Mutating a nanobody against a maturase-specific domain

The target is a group II intron maturase-specific domain-containing protein from Actinomycetes, possibly just one domain of it.

Target sequence: MFTSFMPAISRDALKKIGAQVRSWRLHQRTNQSFADLARKINPVVRGWMNYYGAFYRSALYPLLTRINAYLMRWVRKKYRRLKGRRKAQQAWQGVTERYPRFFAHWTWVNTGPAVW

Starting nanobody, numbered sequentially rather than by an antibody scheme: EVQLVESGGGLVQPGGSLRLSCAASGFTEGMIYMSWVRQAPGKGLEWIGRIYYSGSTNYNPSLKSLVTISRDNSKNTLYLQMNSLRAEDTATYYCATGVFDIDYFNLKDYWGQGTTVTVSS

Predicted complex (target, then binder):
């Protein structure tokens, strides 16, 4: 008996996506609005979800989660009242539950990494 | 912009129950959570719990067995059900909300004026 291999997103493609996410430096864009960030990345992220989601959406989850980590760092850097982890998590939960489509990838992943 | 008015406070006997209400009015479209907080005489603020737009709740672990938070989305009204009340539950009870501007990720807190609960024989 032989196990067939399922197609998967390549390591090179994941590295390219990761490099692009890092290049956005979302966490440093505190002179921009949250809407500006969404306008910048949503077309690109939606493209990734459409192209790669037809094969293995779960392969994108770590990269999409990383976007949320950058966004949370932006929140905590921009707003003194949200600098504490607990307060930032409370705001994040409220925002993602009320505005679940503000970022394209929030329909798939609206949580950050286990440690913010 | 957002006004919060608590009601339902008063005198109650030990072992009794009480339901507090908090009516939100004005510009409520940005509210992402509502909270109950209390302050006993001469003490600091004590967080009771929070309810999110979705209905998800978080409670202060020390009060979880004694309280239930709920809301009526159609009336923008928050409720606090308290059971088995004791003298140490005597406090002013405040409603608070986080109002969010999604475009700027700008969060502001609004507080009600409070309603007083006295637990006494």
């Amino acid at each position: 008996m032989f196990t067939s291999f399922m197609p998967a997103i390549s390591r090179d493609a994941l590295k390219k996506i990761g490099a692009q996410v890092r290049s956005w430096r979302l966490h440093q864009r505190t002179n921009q609005s949250f809407a500006d960030l969404a306008r910048k990345i949503n077309p690109v992220v939606r493209g990734w979800m459409n192209y790669y989601g037809a094969f293995y959406r779960s392969a994108l989850y770590p990269l999409l989660t990383r976007i949320n980590a950058y966004l949370m760092r932006w929140v905590r850097k921009k707003y003194r009242r949200l600098k504490g982890r607990r307060k930032a998590q409370q705001a994040w939960q409220g925002v993602t539950e009320r505005y679940p489509r503000f970022f394209a990838h929030w329909t798939w992943v609206n949580t950050g990494p286990a440690v913010w | 912009e957002v006004q919060l008015v608590e009601s339902g406070g008063g005198l109650v006997q030990p072992g009794g129950s009480l339901r507090l209400s908090c009516a939100a009015s004005g510009f409520t479209e940005g509210m992402i959570y509502m909270s109950w907080v209390r302050q006993a005489p001469g003490k600091g603020l004590e967080w009771i719990g929070r309810i999110y737009y979705s209905g998800s709740t978080n409670y202060n672990p020390s009060l979880k067995s004694l309280v239930t938070i709920s809301r009526d989305n159609s009336k923008n009204t928050l409720y606090l059900q308290m059971n088995s009340l004791r003298a140490e539950d005597t406090a002013t009870y405040y409603c608070a909300t986080g109002v969010f501007d999604i475009d700027y990720f700008n969060l502001k807190d609004y507080w009600g004026q409070g309603t007083t609960v006295t637990v006494s024989s």

All structures and outcomes described here are computed predictions, and none has been measured in a lab.

What does I32H do in the nanobody's CDR1 loop, where Ile32 rests against the target's Gly94, Val95 and Arg98? The mutant scores below the starting sequence, which remains the parent sequence. The model cannot place it with confidence, so its contacts are unknown, but a polar ring may be a poor match for the nonpolar surface around the target's Val95.

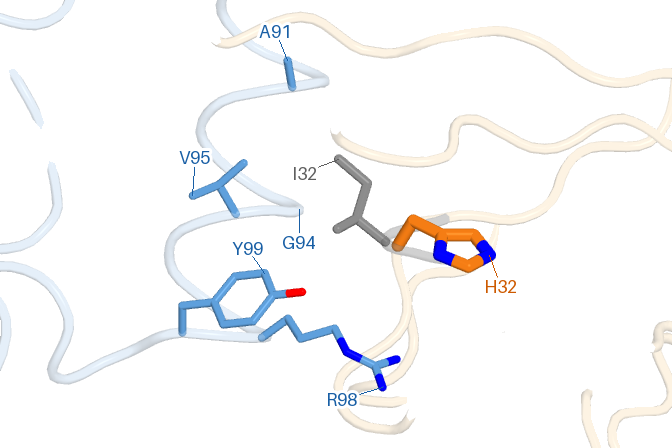
I32H overlaid on the earlier pose, with the old side chain in gray, the new one in orange, and target residues including Gly94, Val95 and Arg98 in blue. Each close-up shows one of several predicted models, with close polar atoms joined by dashes; the text follows the consensus of the predictions, so the two can differ.

How does Y53D fare in CDR2, where Tyr53 lies against the target's Arg98? The predicted effect is strongly negative, and no reliable pose emerges. An acid might seem a natural partner for arginine, but the broad face of the aromatic ring probably matters more here.

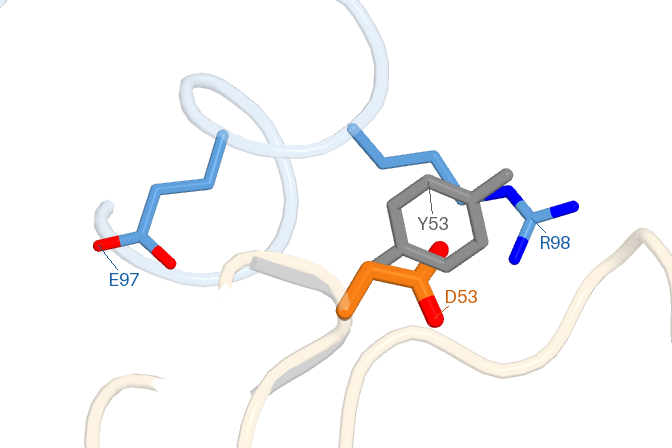
Y53D overlaid on the earlier pose, beside the target's Glu97 and Arg98.

What about reversing a charge in CDR3 with D103R? Asp103 touches the target's Ala35 and makes backbone-to-backbone hydrogen bonds with both it and Phe34. By the model, this mutant is more likely to bind, and it becomes the parent sequence. Arg103 keeps the backbone bonds and loses the packing against Ala35, while the nanobody's Tyr52 gains a hydrogen bond to the target's Gln93. Shedding a negative charge may help, though the local contacts do not show why.

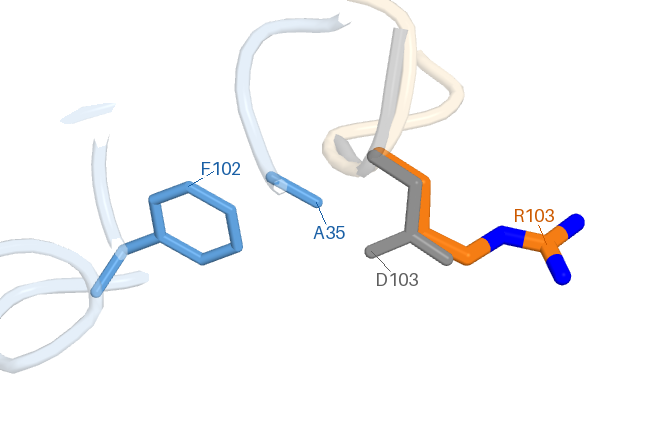
D103R with the target's Ala35 and Phe102.

Does G98D matter, at a CDR3 glycine with no steady hold on the target? The mutant scores about level with the parent sequence and is set aside. Asp98 forms a salt bridge with the target's Arg81, and the nanobody's Phe100 meets the target's Tyr99. The cost of pulling water away from the charges may cancel what the bridge offers.

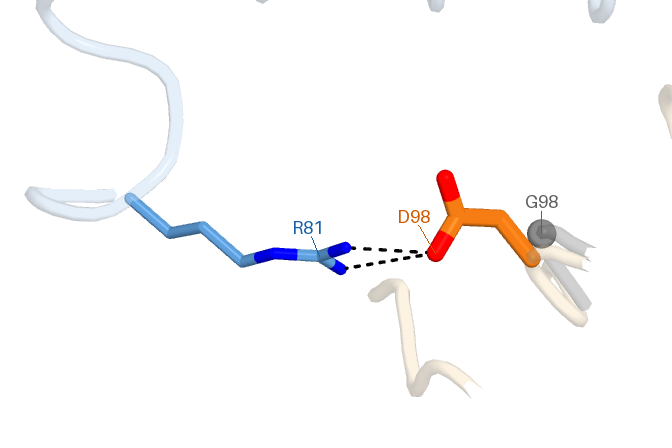
G98D with the target's Arg81.

What happens with S54R in CDR2, where Ser54 touches the target's Glu97 and hydrogen-bonds to it? The prediction hardly moves, so serine stays. Arg54 still lies against that glutamate, with hydrogen bonds involving backbone atoms but no salt bridge. The nanobody's Tyr53 and Ser56 also engage the glutamate, while its Tyr52 loses the bond to the target's Gln93, suggesting an even trade.

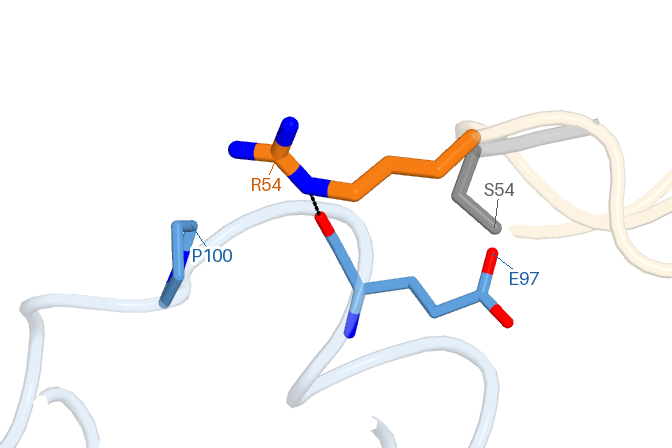
S54R with the target's Glu97 and Pro100.

How does the model respond to R50N, which shortens a CDR2 arginine lying along the target's Gln90? It rates the mutant less likely to bind, and Arg50 is retained. Asn50 only grazes that glutamine. The nanobody's Tyr52 picks up contact there but gives up its bond to the target's Gln93. Arginine's reach seems to be useful at this position.

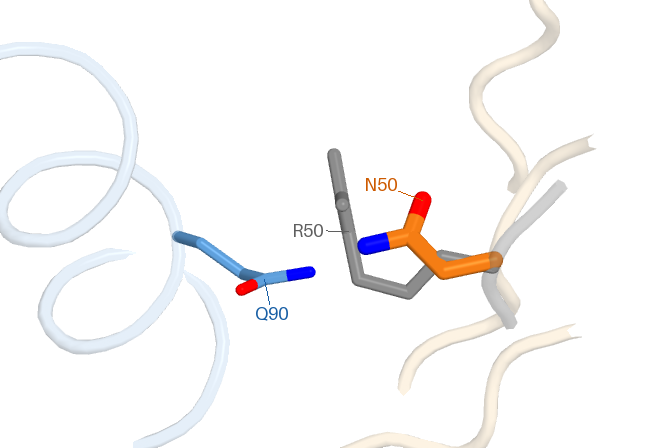
R50N with the target's Gln90.

What comes of removing a hydroxyl with Y33F, when Tyr33 in CDR1 only brushes the target's Gln90? The predicted effect is neutral, and the mutation is not kept. Phe33 makes the same faint contact, and the bond from the nanobody's Tyr52 to the target's Gln93 drops out. The hydroxyl appears to contribute little in this parent sequence.

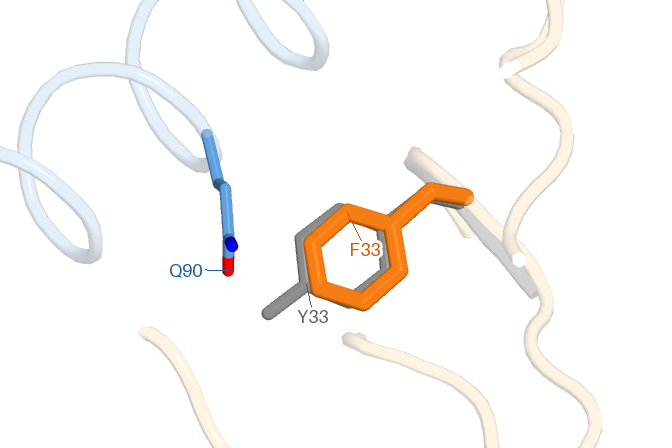
Y33F with the target's Gln90.

And F105W, which enlarges a CDR3 ring nestled among the target's Phe34, Trp74, Val75, Tyr79, Leu82 and Val95? This mutant scores below the parent sequence and is dropped. Trp105 keeps most of those neighbors and adds a backbone hydrogen bond with Tyr79, but loses Leu82. Elsewhere, the nanobody's Ile32, Tyr52 and Leu107 each lose an interaction, as though fitting the larger ring into this hydrophobic pocket displaces the rest of the interface.

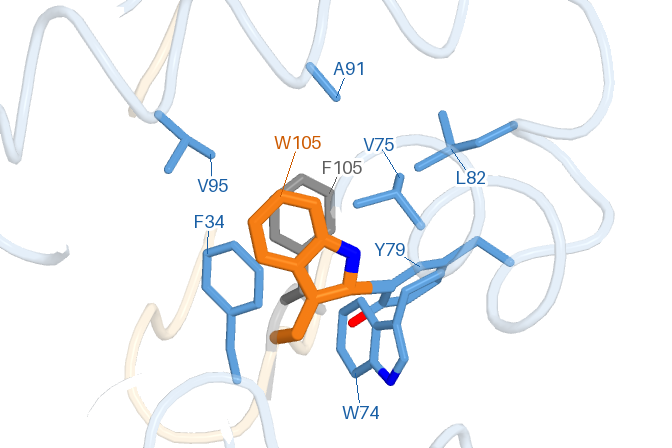
F105W among target residues including Phe34, Trp74, Val75, Tyr79, Leu82 and Val95.

Does shortening an acid with E29D change anything? Glu29 in CDR1 has backbone hydrogen bonds with the target's Arg98 and Tyr99. The model finds the mutant about as likely to bind as before, and the parent sequence stands. Asp29 scarcely reaches either residue, but the nanobody's Met31 takes up a backbone bond with the same arginine, which may compensate.

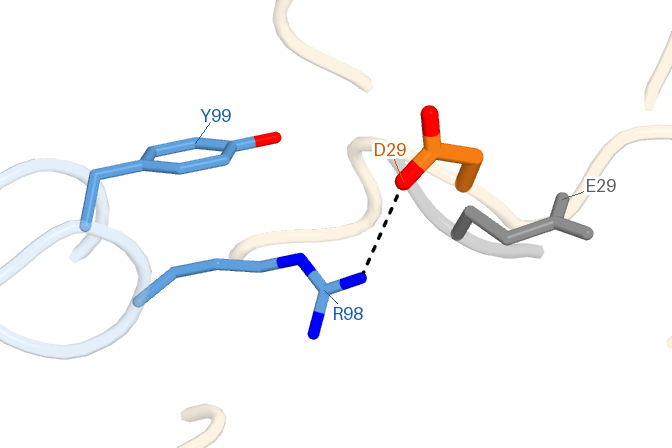
E29D with the target's Arg98 and Tyr99.

What if E29D comes together with M31I? Glu29 starts with those same backbone bonds, and nearby Met31 just skims the target's Arg98. The pair scores much like the parent sequence, and neither mutation is carried forward. Asp29 has no lasting contact, Ile31 remains at the fringe, and the nanobody's Tyr52 leaves the target's Glu97. The bonds made by Glu29 look dispensable.

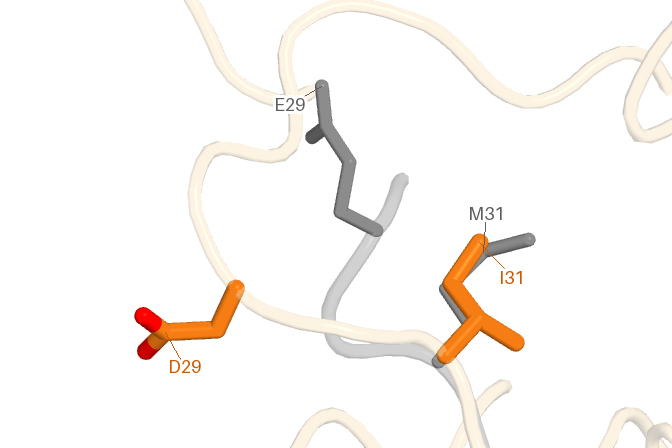
E29D and M31I, with the old binder overlaid on the new pose and no target residue near enough to draw.

How does I102Y play out in CDR3, where Ile102 sits against the target's aromatic Phe34, Tyr99 and Phe102? There is little predicted change, so isoleucine stays. Tyr102 finds no steady contact, and the loop's other interactions shift, with the nanobody's Phe100 now reaching the target's Phe34. That may offset part of the loss, but the contacts do not fully explain the tolerance.

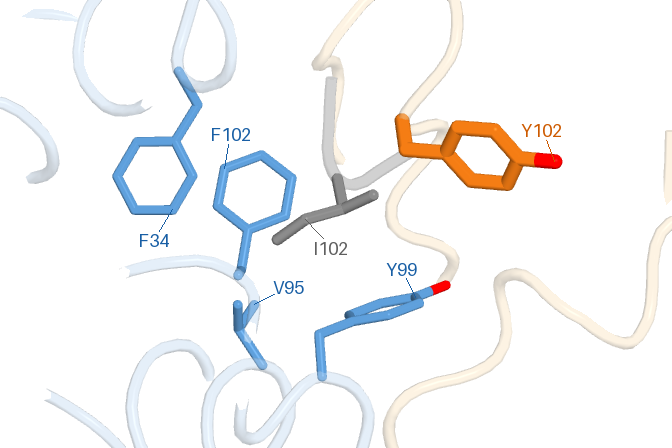
I102Y with the target's Phe34, Val95, Tyr99 and Phe102.

What do R103Y and L107V do together? Both CDR3 positions make backbone hydrogen bonds, Arg103 with the target's Phe34 and Ala35, and Leu107 with the target's Arg81. The mutant roughly ties with the parent sequence and is not adopted. All these bonds survive, and Tyr103 also leans on the target's Ala35. Positions that work through their backbone plausibly allow a range of side chains, although opposing effects could be hidden within the pair.

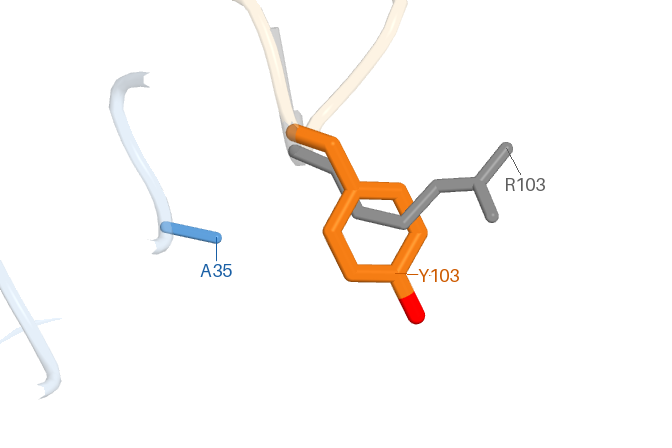
R103Y with the target's Ala35.

What about M31Y with M34S, both in CDR1? Met31 has only a glancing contact with the target's Arg98, and the nanobody's Met34 has no steady contact. The predicted effect is positive, and both mutations enter the parent sequence. Tyr31 forms a backbone hydrogen bond with that arginine as the nanobody's Glu29 loses its own, while Ser34 stays out of the interface. Since the mutations arrive together, neither can take the credit alone.

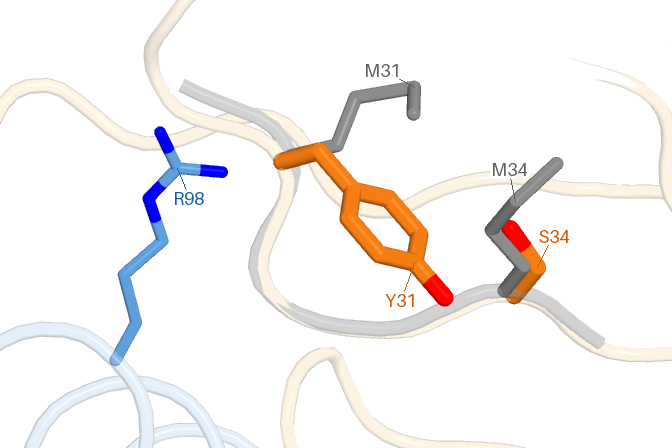
M31Y and M34S with the target's Arg98.

How does F100W fare in CDR3, where Phe100 presses on the target's Val95? By the model, binding becomes less likely, and the mutation is discarded. Trp100 reaches the target's Tyr79 as well as Val95. Other contacts appear too, but the nanobody's Tyr33, Arg103 and Tyr104 lose interactions with the target's Lys87, Ala35 and Ser33, respectively. The added bulk may unsettle the surrounding fit.

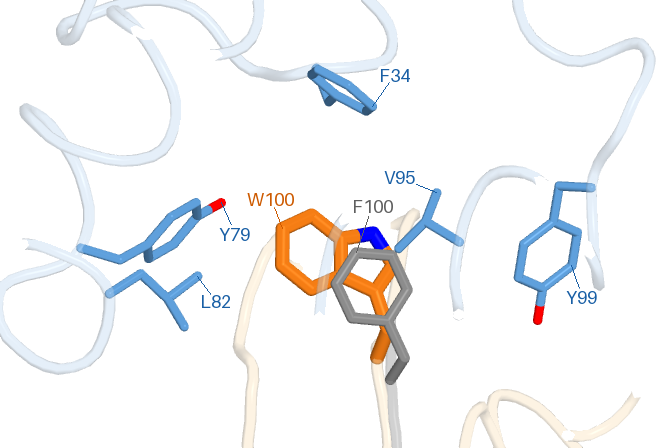
F100W with target residues including Tyr79, Val95 and Tyr99.

What follows from I32L, which moves a branch on the side chain facing the target's Gly94, Val95 and Arg98? The mutant scores far above the parent sequence and replaces it. Leu32 covers the target's Ala91, Gly94 and Val95, a patch shifted along the same helix, and the nanobody's Phe100 gains contact with the target's Tyr99. Leucine keeps the nonpolar character that histidine lacks and may fit better in this setting, though the contact changes are modest for so large a gain.

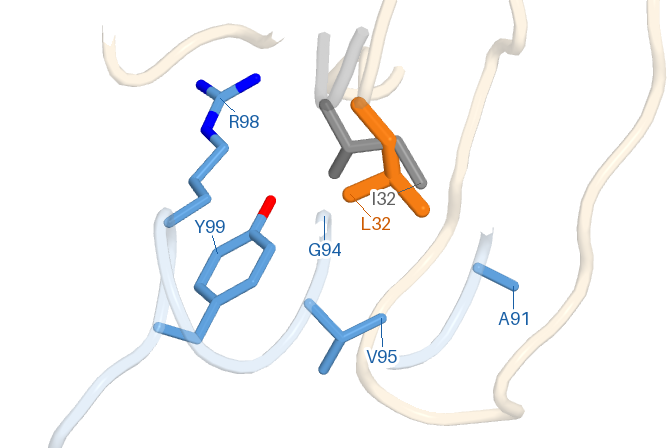
I32L with target residues including Ala91, Gly94, Val95 and Arg98.

What does Y31I do, given Tyr31's backbone hydrogen bond with the target's Arg98? The model finds this mutant much less likely to bind, so tyrosine stays. Ile31 retains the bond, leaving the drop unexplained by contacts. Isoleucine is tolerated in place of methionine in the earlier pairing with E29D, so tyrosine may offer something both lack, perhaps support for the loop's present shape.

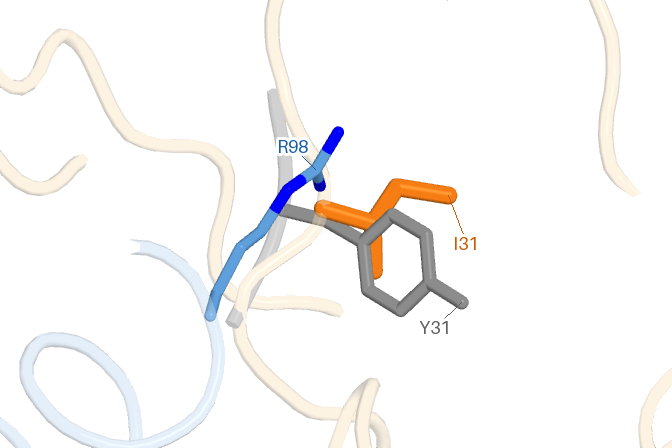
Y31I with the target's Arg98.

How about F100L, now that Phe100 touches both Val95 and Tyr99 on the target? Its predicted effect is positive, and Leu100 joins the parent sequence. Of those neighbors it keeps only Val95, which the nanobody's Ile102 now reaches too. The nanobody's Tyr33 gains packing and a hydrogen bond with the target's Gln90, although its Leu32 and Phe105 each shed a contact. Taken with the tryptophan result, this suggests that a smaller side chain lets the surrounding residues settle more favorably.

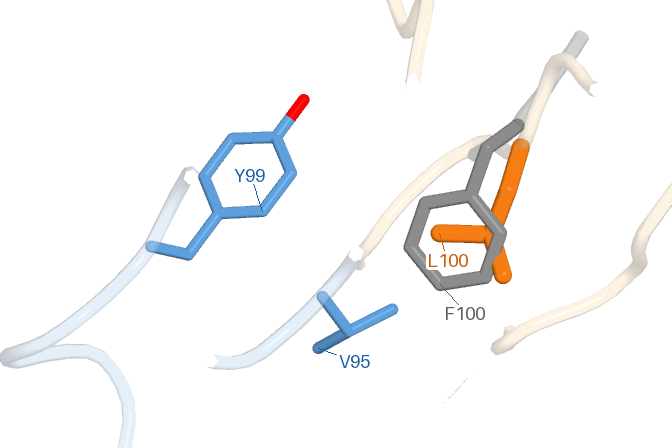
F100L with the target's Val95 and Tyr99.

What happens when L32I restores the original residue, with Leu32 currently against the target's Gly94, Val95 and Arg98? The mutant scores about the same as the parent sequence, and leucine is kept. Ile32 now contacts the target's Ala91, Gly94 and Val95. Leucine's earlier advantage thus seems to depend on context. Nanobody positions 32 and 100 both touch the target's Val95, and the smaller Leu100 may leave room for either shape.

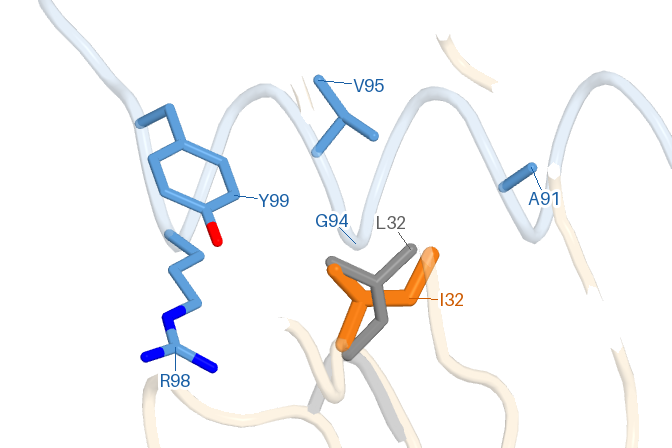
L32I with target residues including Ala91, Gly94, Val95 and Arg98.

The best design overall carries M31Y, I32L, M34S, F100L and D103R. It scores far above the starting nanobody, and the model is confident in its interface.

Final sequence: EVQLVESGGGLVQPGGSLRLSCAASGFTEGYLYSSWVRQAPGKGLEWIGRIYYSGSTNYNPSLKSLVTISRDNSKNTLYLQMNSLRAEDTATYYCATGVLDIRYFNLKDYWGQGTTVTVSS

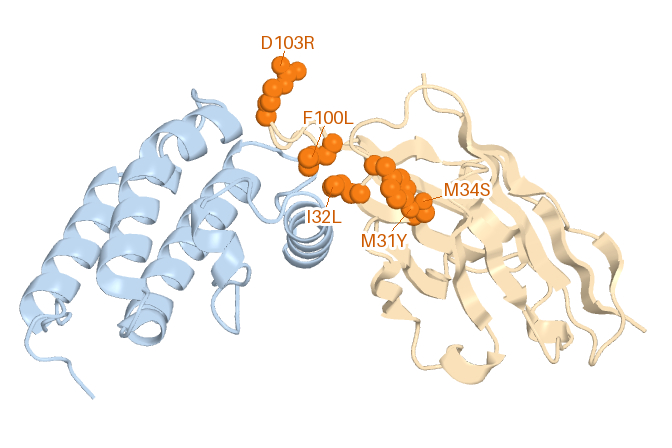
The whole final complex, with the target in pale blue, the nanobody in pale orange and the side chains that differ from the start as orange spheres.

Against this target, the predictions favor a hydrophobic center of carefully limited size. On the nanobody, that means phenylalanine at 105 for the pocket around the target's Phe34, Val75, Leu82 and Val95, leucine at 100, and leucine at 32, where isoleucine does about as well once Leu100 is present. Tryptophan at 100 or 105 and histidine at 32 are disfavored.

Along the target helix from Gln90 to Arg98, the model prefers a binder with a long arginine at 50 and tyrosines at 31 and 53. Asparagine at 50 is best avoided, and isoleucine at 31 or aspartate at 53 even more so. The nanobody's Tyr33, Tyr52, Ser54 and Ser56 add hydrogen bonds along this stretch.

In CDR3, positions 103, 104 and 107 supply backbone hydrogen bonds to the target's Phe34, Ala35, Tyr79 and Arg81, with arginine favored over aspartate at 103. Nanobody positions 29, 33, 54, 98 and 102 tolerate the substitutions tried without gaining from them. An extra salt bridge or a bigger ring does not by itself improve predicted binding, which appears to depend more on how neighboring side chains fit together.